# Mutating a nanobody against a bacterial DUF3768 protein

The target is a bacterial DUF3768 domain-containing protein.

Target sequence: MNTEEITKIAALNDEYRRGTRFTVTRGVQEVIDFLGLIQAVRDYANFNEDNDPYGEHAFGKLDWYEETIYWKIDYYDQMLETWHSPLSPDCHRVLTIMLAEEY

Starting nanobody, numbered sequentially along the chain: QVQLVESGGGSVQPGESLRLSCQASGRVDIVLLMAWYRQAPGKQRELVARININGRTEYGDSAWGRFTISRDNTRNTVYLQMTSLNVEDTAVYYCNGRTPDLFSRGKTKSYWGRGTQVTVSS

Computed backbone of the complex, before any changes:
């Protein structure tokens, strides 16, 4: 995959993450300041070569009070059943936010 | 861990209607896709209908036009409304749920209920 394609994927993932659609696990629903956490995920920008080696902006880790939080974007077909190309216009993203201990 | 429990099966006459329910429990917060499958004796299990968390539906050939799938996310329940039933609809109906695999990107885990019998006979 070339640099132009990777940059486009990252932009699409950033746009999606900053939107209104997400799935949270039970543990995440119980954290201190849940709405603040959702906003922190939207604002996440701590990407580097170590934590984002492919440059796709599809996974992140942040500390939230006493919890470690992971978030990820998966790429699915329209039914949300199987993998679909992140550059396809038919790709449906799912953002999942979870506790590290749930991972 | 998602557990699925079907209900609403039974015996009916041709032309009658029946409503199946499947209640999910456990980690239902991440169930992206729920479906009904059926298996008649001597036949392969086939898709009847499926619905994702966004309300998008797909129907198998045997169900098209007669069955409606719906989902109540607040009750973690999926329904199958079956109308104009005929003898060929006799089968065990199974609920299926899929979640993201939290340990792998782009993969899902599949969970099955025990099934509920539907019998259509005069």
């Amino acid at each position: 995959m070339n640099t132009e394609e990777i940059t486009k994927i990252a932009a699409l993932n950033d746009e999606y993450r900053r939107g209104t659609r997400f799935t949270v696990t039970r543990g995440v629903q119980e954290v201190i300041d849940f709405l603040g956490l959702i906003q922190a995920v939207r604002d996440y920008a701590n990407f580097n070569e170590d934590n984002d080696p492919y440059g796709e902006h599809a996974f992140g880790k942040l500390d939230w009070y006493e919890e470690t939080i992971y978030w990820k974007i998966d790429y699915y077909d329209q039914m949300l059943e199987t993998w679909h190309s992140p550059l396809s216009p038919d790709c449906h993203r799912v953002l999942t936010i979870m506790l590290a201990e749930e991972y | 861990q998602v557990q699925l429990v079907e209900s609403g099966g039974g015996s009916v006459q041709p032309g009658e209607s029946l409503r199946l329910s499947c209640q999910a429990s456990g980690r239902v917060d991440i169930v992206l896709l729920m479906a009904w499958y059926r298996q008649a004796p001597g036949k392969q299990r086939e898709l009847v209908a499926r619905i994702n968390i966004n309300g998008r539906t797909e129907y198998g050939d045997s169900a098209w036009g007669r069955f409606t799938i719906s989902r109540d996310n607040t009750r973690n329940t999926v329904y199958l409304q079956m109308t104009s039933l005929n003898v060929e609809d006799t089968a065990v109906y199974y609920c299926n749920g899929r979640t993201p695999d939290l340990f792998s990107r782009g993969k899902t885990k599949s969970y099955w209920g025990r099934g509920t019998q539907v019998t259509v006979s005069s």

Every structure and outcome here is a computed prediction, untested by experiment.

## Across the three CDR loops

How do I30L, R50T and R105L together affect the starting nanobody, our first template? Prediction: the variant probably falls far behind.

In the template, I30 rests on target T23, while R50 and R105 form salt bridges with target E81 and E56. The variant has no reliable pose. Losing both charges is a plausible cause, though this step cannot separate the mutations.

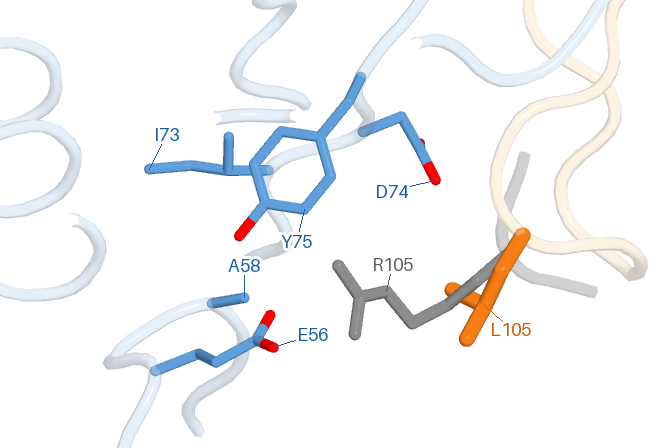
R105L near target E56 and I73, with the old side chain gray, the new one orange and target residues blue. Each close-up shows one of several predicted models, with close polar atoms joined by dashes; the text follows the consensus of the predictions, so the two can differ.

Does predicted binding survive R27H, L33V and D101W intact? Prediction: no, it weakens sharply.

Beforehand, R27 grazes target T25 and E102, L33 lies against target E81, and D101 has a backbone hydrogen bond with target K72. Afterward the nanobody cannot be placed with confidence, and no one mutation can be blamed.

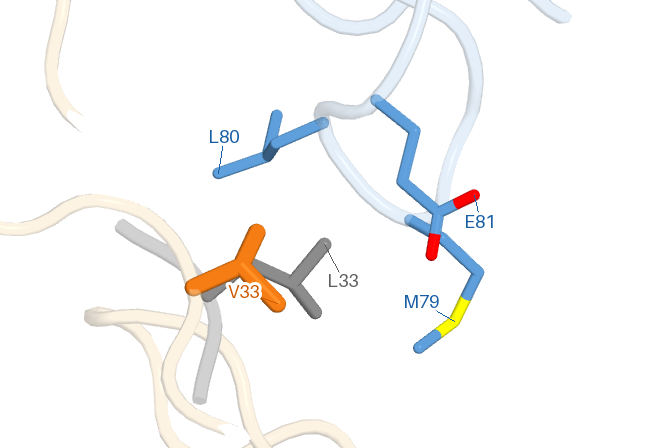
L33V beside target M79, L80 and E81.

Would I51W make a stronger or weaker binder? Prediction: much weaker.

I51 only brushes target M79, so its contacts do not explain why the pose becomes uncertain. Perhaps tryptophan disturbs the shape of CDR2 itself.

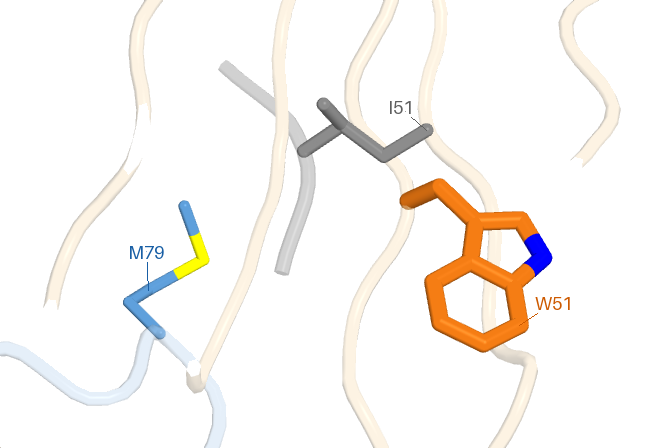
I51W near target M79.

How does T108W compare with the template? Prediction: it probably does far worse.

The small threonine sits against target Y76. With tryptophan no convincing pose emerges, suggesting too little room for a double ring.

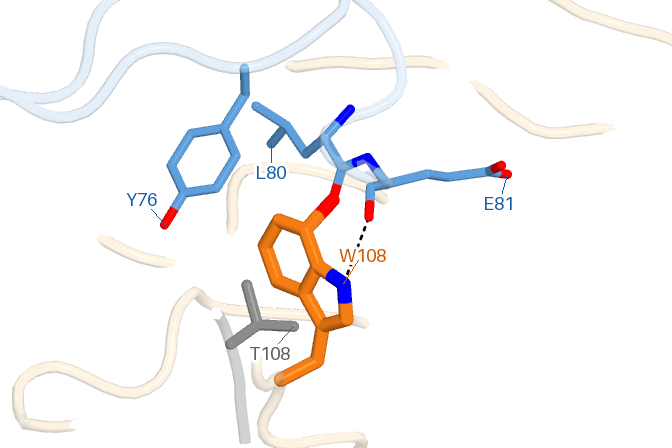
T108W with target Y76, L80 and E81.

Does modelled binding withstand V28I, D29F and R105D? Prediction: no, it weakens.

V28 has no consistent contact, and D29 skims the target around T25 and R26. R105D puts a negative charge where arginine pairs with the negative target E56. Repulsion may contribute, but the variant's pose is too uncertain to tell.

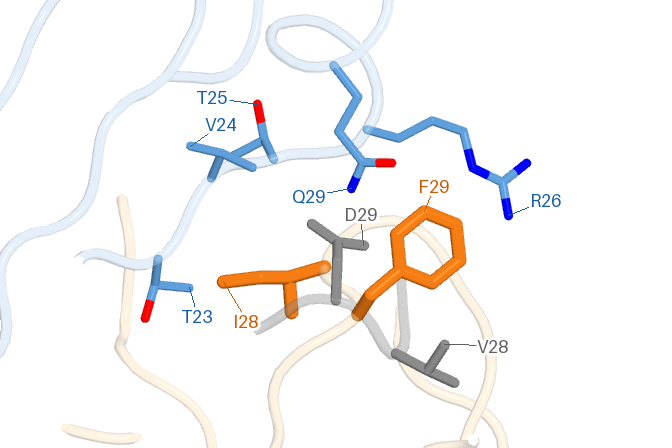
D29F and V28I near target T23 through R26 and Q29.

Would I30P strengthen or weaken the binder? Prediction: weaken it.

Isoleucine leans on target T23, whereas the proline variant finds no dependable position. Proline restricts the backbone and lacks an amide hydrogen, so it may distort CDR1.

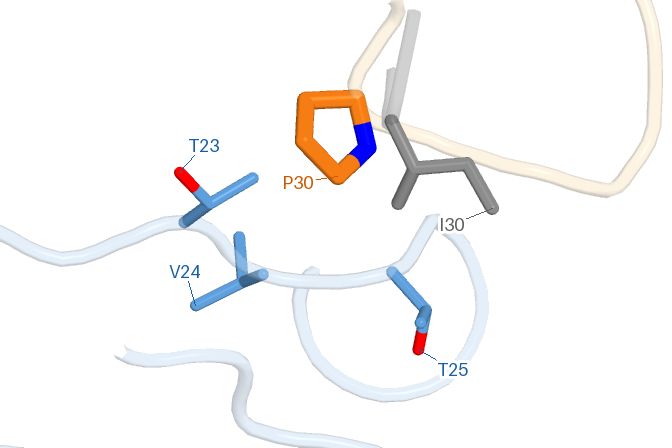
I30P beside target T23, V24 and T25.

What does L32F do to the design? Prediction: it probably underperforms the template by a wide margin.

L32 nestles among target Y76, L80 and V94. Phenylalanine is also hydrophobic, yet leaves no reliable pose. This patch seems to select for size and shape too.

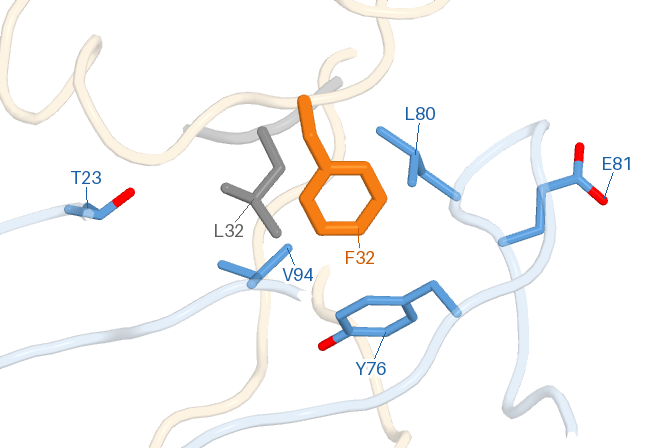
L32F among target Y76, L80 and V94.

Does predicted binding hold up under D29G, R56S and F103L? Prediction: no, it drops steeply.

D29 makes only light contact, but R56 hydrogen-bonds to target Q78 and lies along Q78 and M79, while binder F103 meets target Y103. All three side chains shrink and the pose becomes uncertain, with each mutation's share unknown.

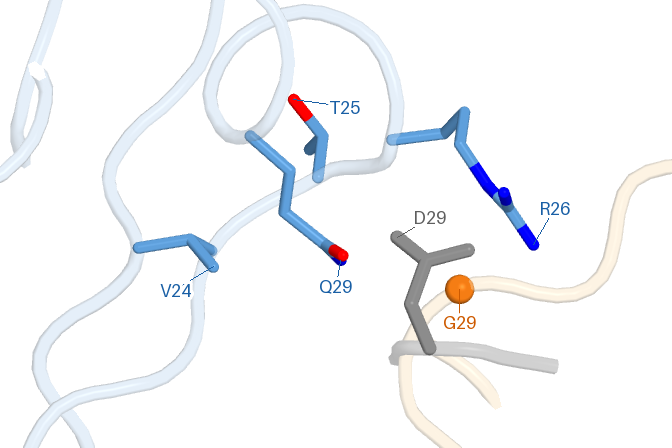
D29G near target V24, T25, R26 and Q29, with the variant laid onto the template's pose.

## CDR2 and CDR3 up close

Would N54Y give a stronger or weaker binder? Prediction: stronger.

Asparagine hydrogen-bonds to target R21. Tyrosine instead packs against target R21 and L80 and hydrogen-bonds to target Y16, so a ring with a polar tip appears to suit this mixed surface. Binder I30 also picks up target V24 and T25. N54Y joins the template.

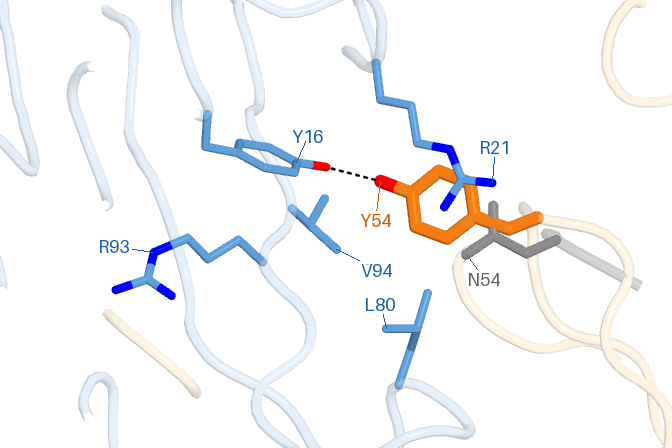
N54Y with target Y16, R21 and L80.

How does G106N fare against this new template? Prediction: it probably outperforms it.

Asparagine keeps glycine's backbone hydrogen bond with target D74, adds one to the backbone of target Y75, and touches target W83. Nearby, binder R105 regains its bond to the target I73 backbone and meets Y75, and binder K107 gains a backbone hydrogen bond with target Y76. CDR3 seems better fastened along this strand, and G106N is carried forward.

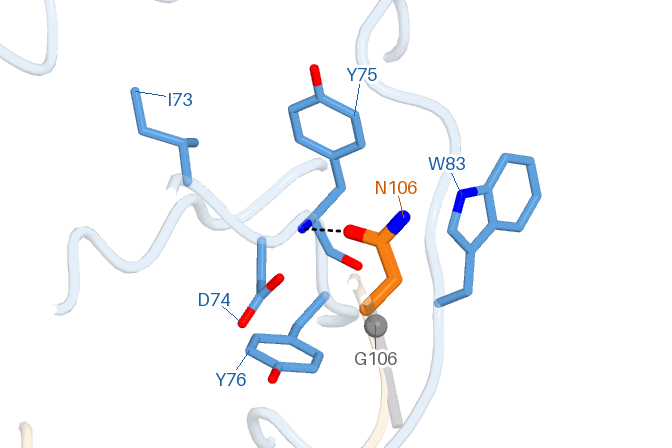
G106N beside target D74, Y75 and W83.

Does modelled binding come through E58W intact? Prediction: no, it weakens greatly.

E58 rests on target M79, and tryptophan reaches both M79 and Q78. However, binder N52 and R56 lose their packing on M79, and I30 loses target V24. The large ring may be crowding out its neighbors.

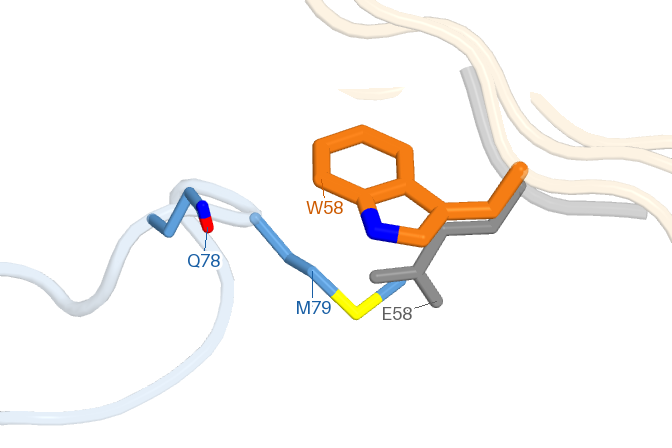
E58W next to target Q78 and M79.

## CDR1 up close

Would D29Q make the binder stronger or weaker? Prediction: neither, it is comparable.

In the current template, D29 forms a salt bridge with target R26. Glutamine exchanges that for packing on target T25 and a hydrogen bond to the R26 backbone, apparently an even trade. The template keeps D29.

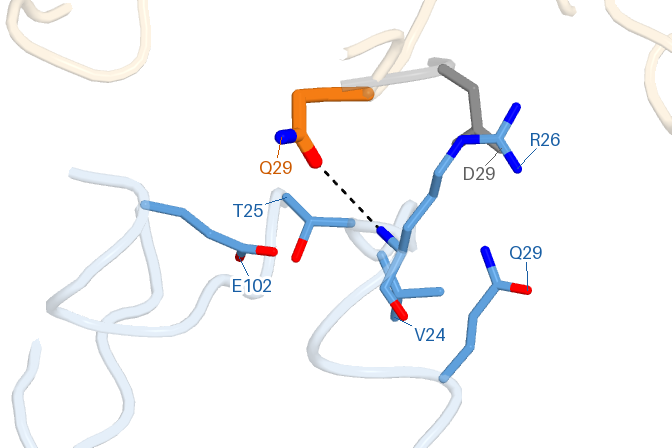
D29Q near target T25 and R26.

How does L33H measure up? Prediction: it probably underperforms the template.

Histidine keeps leucine's contact with target E81 and adds a hydrogen bond to the target M79 backbone. Meanwhile, binder D29 trades its salt bridge for other contacts with target T25 and R26. These changes do not clearly explain the decline, though partly burying a polar ring could be costly.

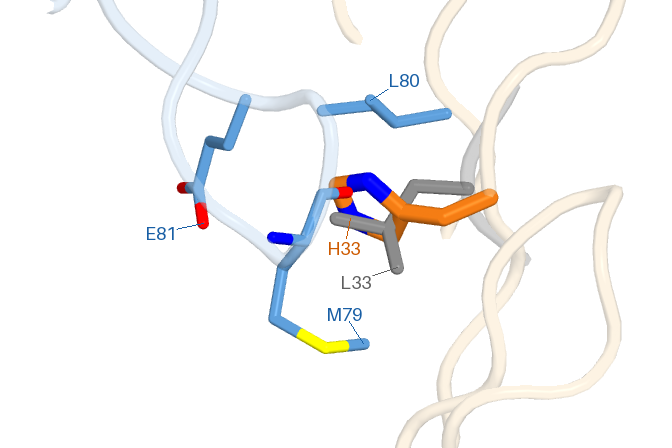
L33H beside target M79, L80 and E81.

## CDR3 and its neighboring loops

Does predicted binding survive R56Q, L102Q and N106L? Prediction: no, it is far weaker.

Binder Q56 still touches target Q78 but loses the hydrogen bond and the M79 contact. Binder residue 102 moves from target M98 and E102 to Y103. L106 stays on target W83, adding a backbone bond there, but loses the bonds to D74 and Y75. Binder D101 also releases target K72, suggesting that CDR3 slips off the strand.

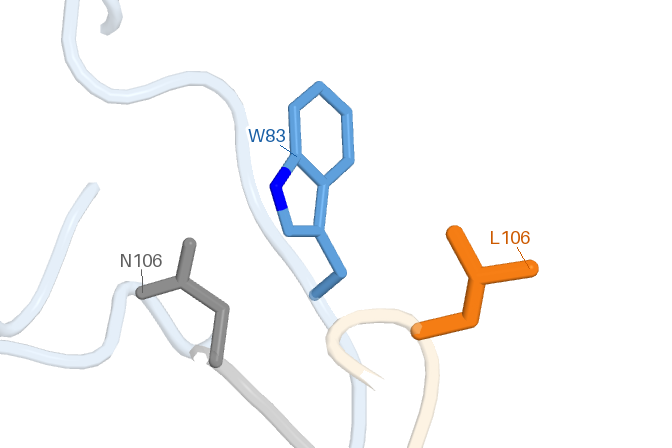
N106L near target W83, with the old binder laid onto the new pose.

Would L32I, F103G and S104R together yield a stronger or weaker binder? Prediction: stronger.

I32 retains target Y76 and L80 but loses V94, G103 gives up most of the contact with target Y103, and R104 keeps serine's backbone hydrogen bond with target K72. The benefit may lie elsewhere: binder R98 gains a salt bridge with target E81, and Y54's bond to target Y16 reappears. All three mutations enter the template, with none individually credited.

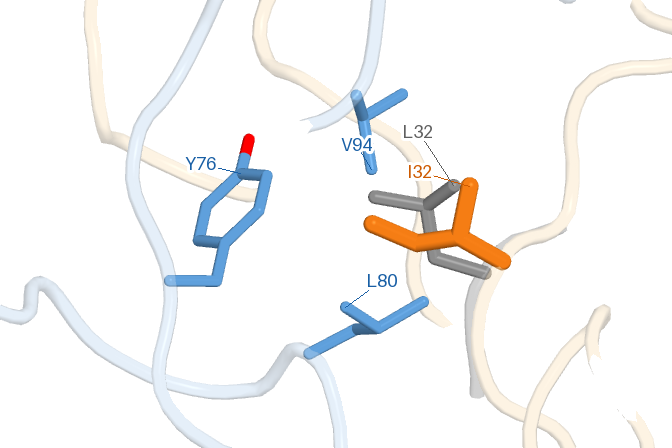
L32I among target Y76, L80 and V94.

How does D29F alone affect the updated template? Prediction: the variant probably matches it.

Aspartate has a salt bridge with target R26 and a hydrogen bond to target Q29, while phenylalanine merely grazes target V24, T25 and R26. Those polar links appear to add little overall. The template is unchanged.

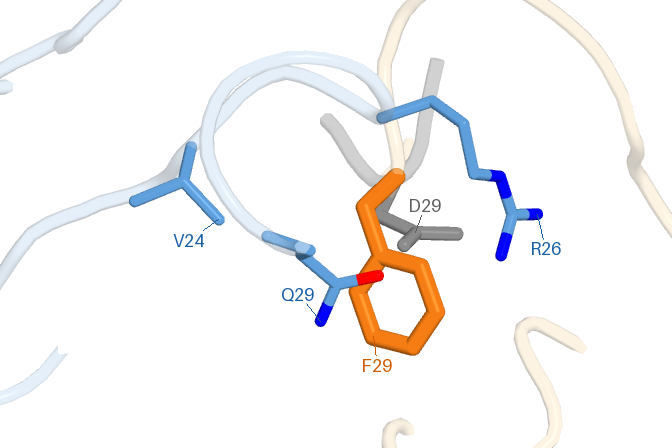
D29F near target V24, R26 and Q29.

Does modelled binding survive Y54S, G103E and N106R intact? Prediction: no, it weakens severely.

Y54 engages target Y16, R21, L80 and the R93 backbone, N106 engages target D74, Y75 and W83, and G103 hardly reaches target Y103. The variant has no trustworthy pose. Replacing two well-connected residues is a likely cause, although G103E may contribute.

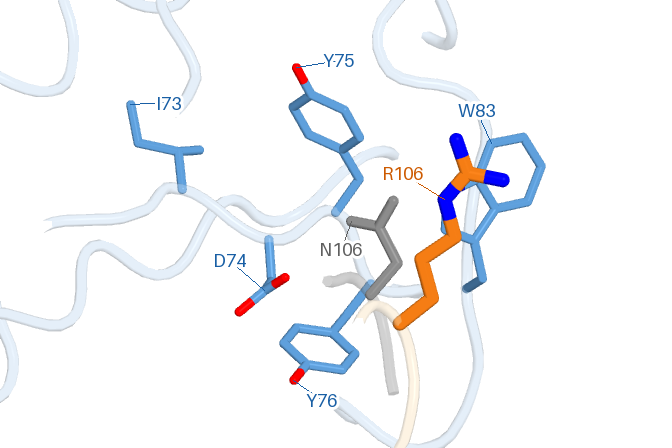
N106R with target D74, Y75 and W83.

## The whole interface

The best design carries L32I, N54Y, F103G, S104R and G106N. It is predicted to be far better than the start, with a confidently modelled interface.

Final sequence: QVQLVESGGGSVQPGESLRLSCQASGRVDIVILMAWYRQAPGKQRELVARINIYGRTEYGDSAWGRFTISRDNTRNTVYLQMTSLNVEDTAVYYCNGRTPDLGRRNKTKSYWGRGTQVTVSS

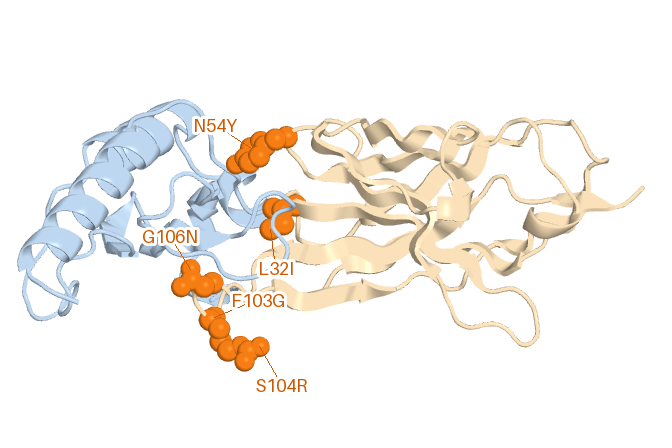
The final complex, with the target pale blue, the binder pale orange and side chains that differ from the start as orange spheres.

The predictions favor a CDR3 that hydrogen-bonds along target K72 to Y76, largely through backbone contacts. Asparagine suits binder position 106, with R105 pairing with target E56 and a compact T108 against Y76.

Around target Q78 to E81, the favored design keeps binder N52 and R56 for hydrogen bonds, R50 and R98 for salt bridges, and aliphatic side chains at 32 and 33. At binder position 54, tyrosine offers both a packing surface and a polar tip. Position 29 is tolerant, and the ring at 103 is dispensable, at least alongside L32I and S104R.

The predictions disfavor tryptophan at binder positions 51, 58 and 108, phenylalanine at 32, histidine at 33 and proline at 30. Every combination that removes R50, R56 or R105 also fares worse, so keeping those arginines is the cautious choice.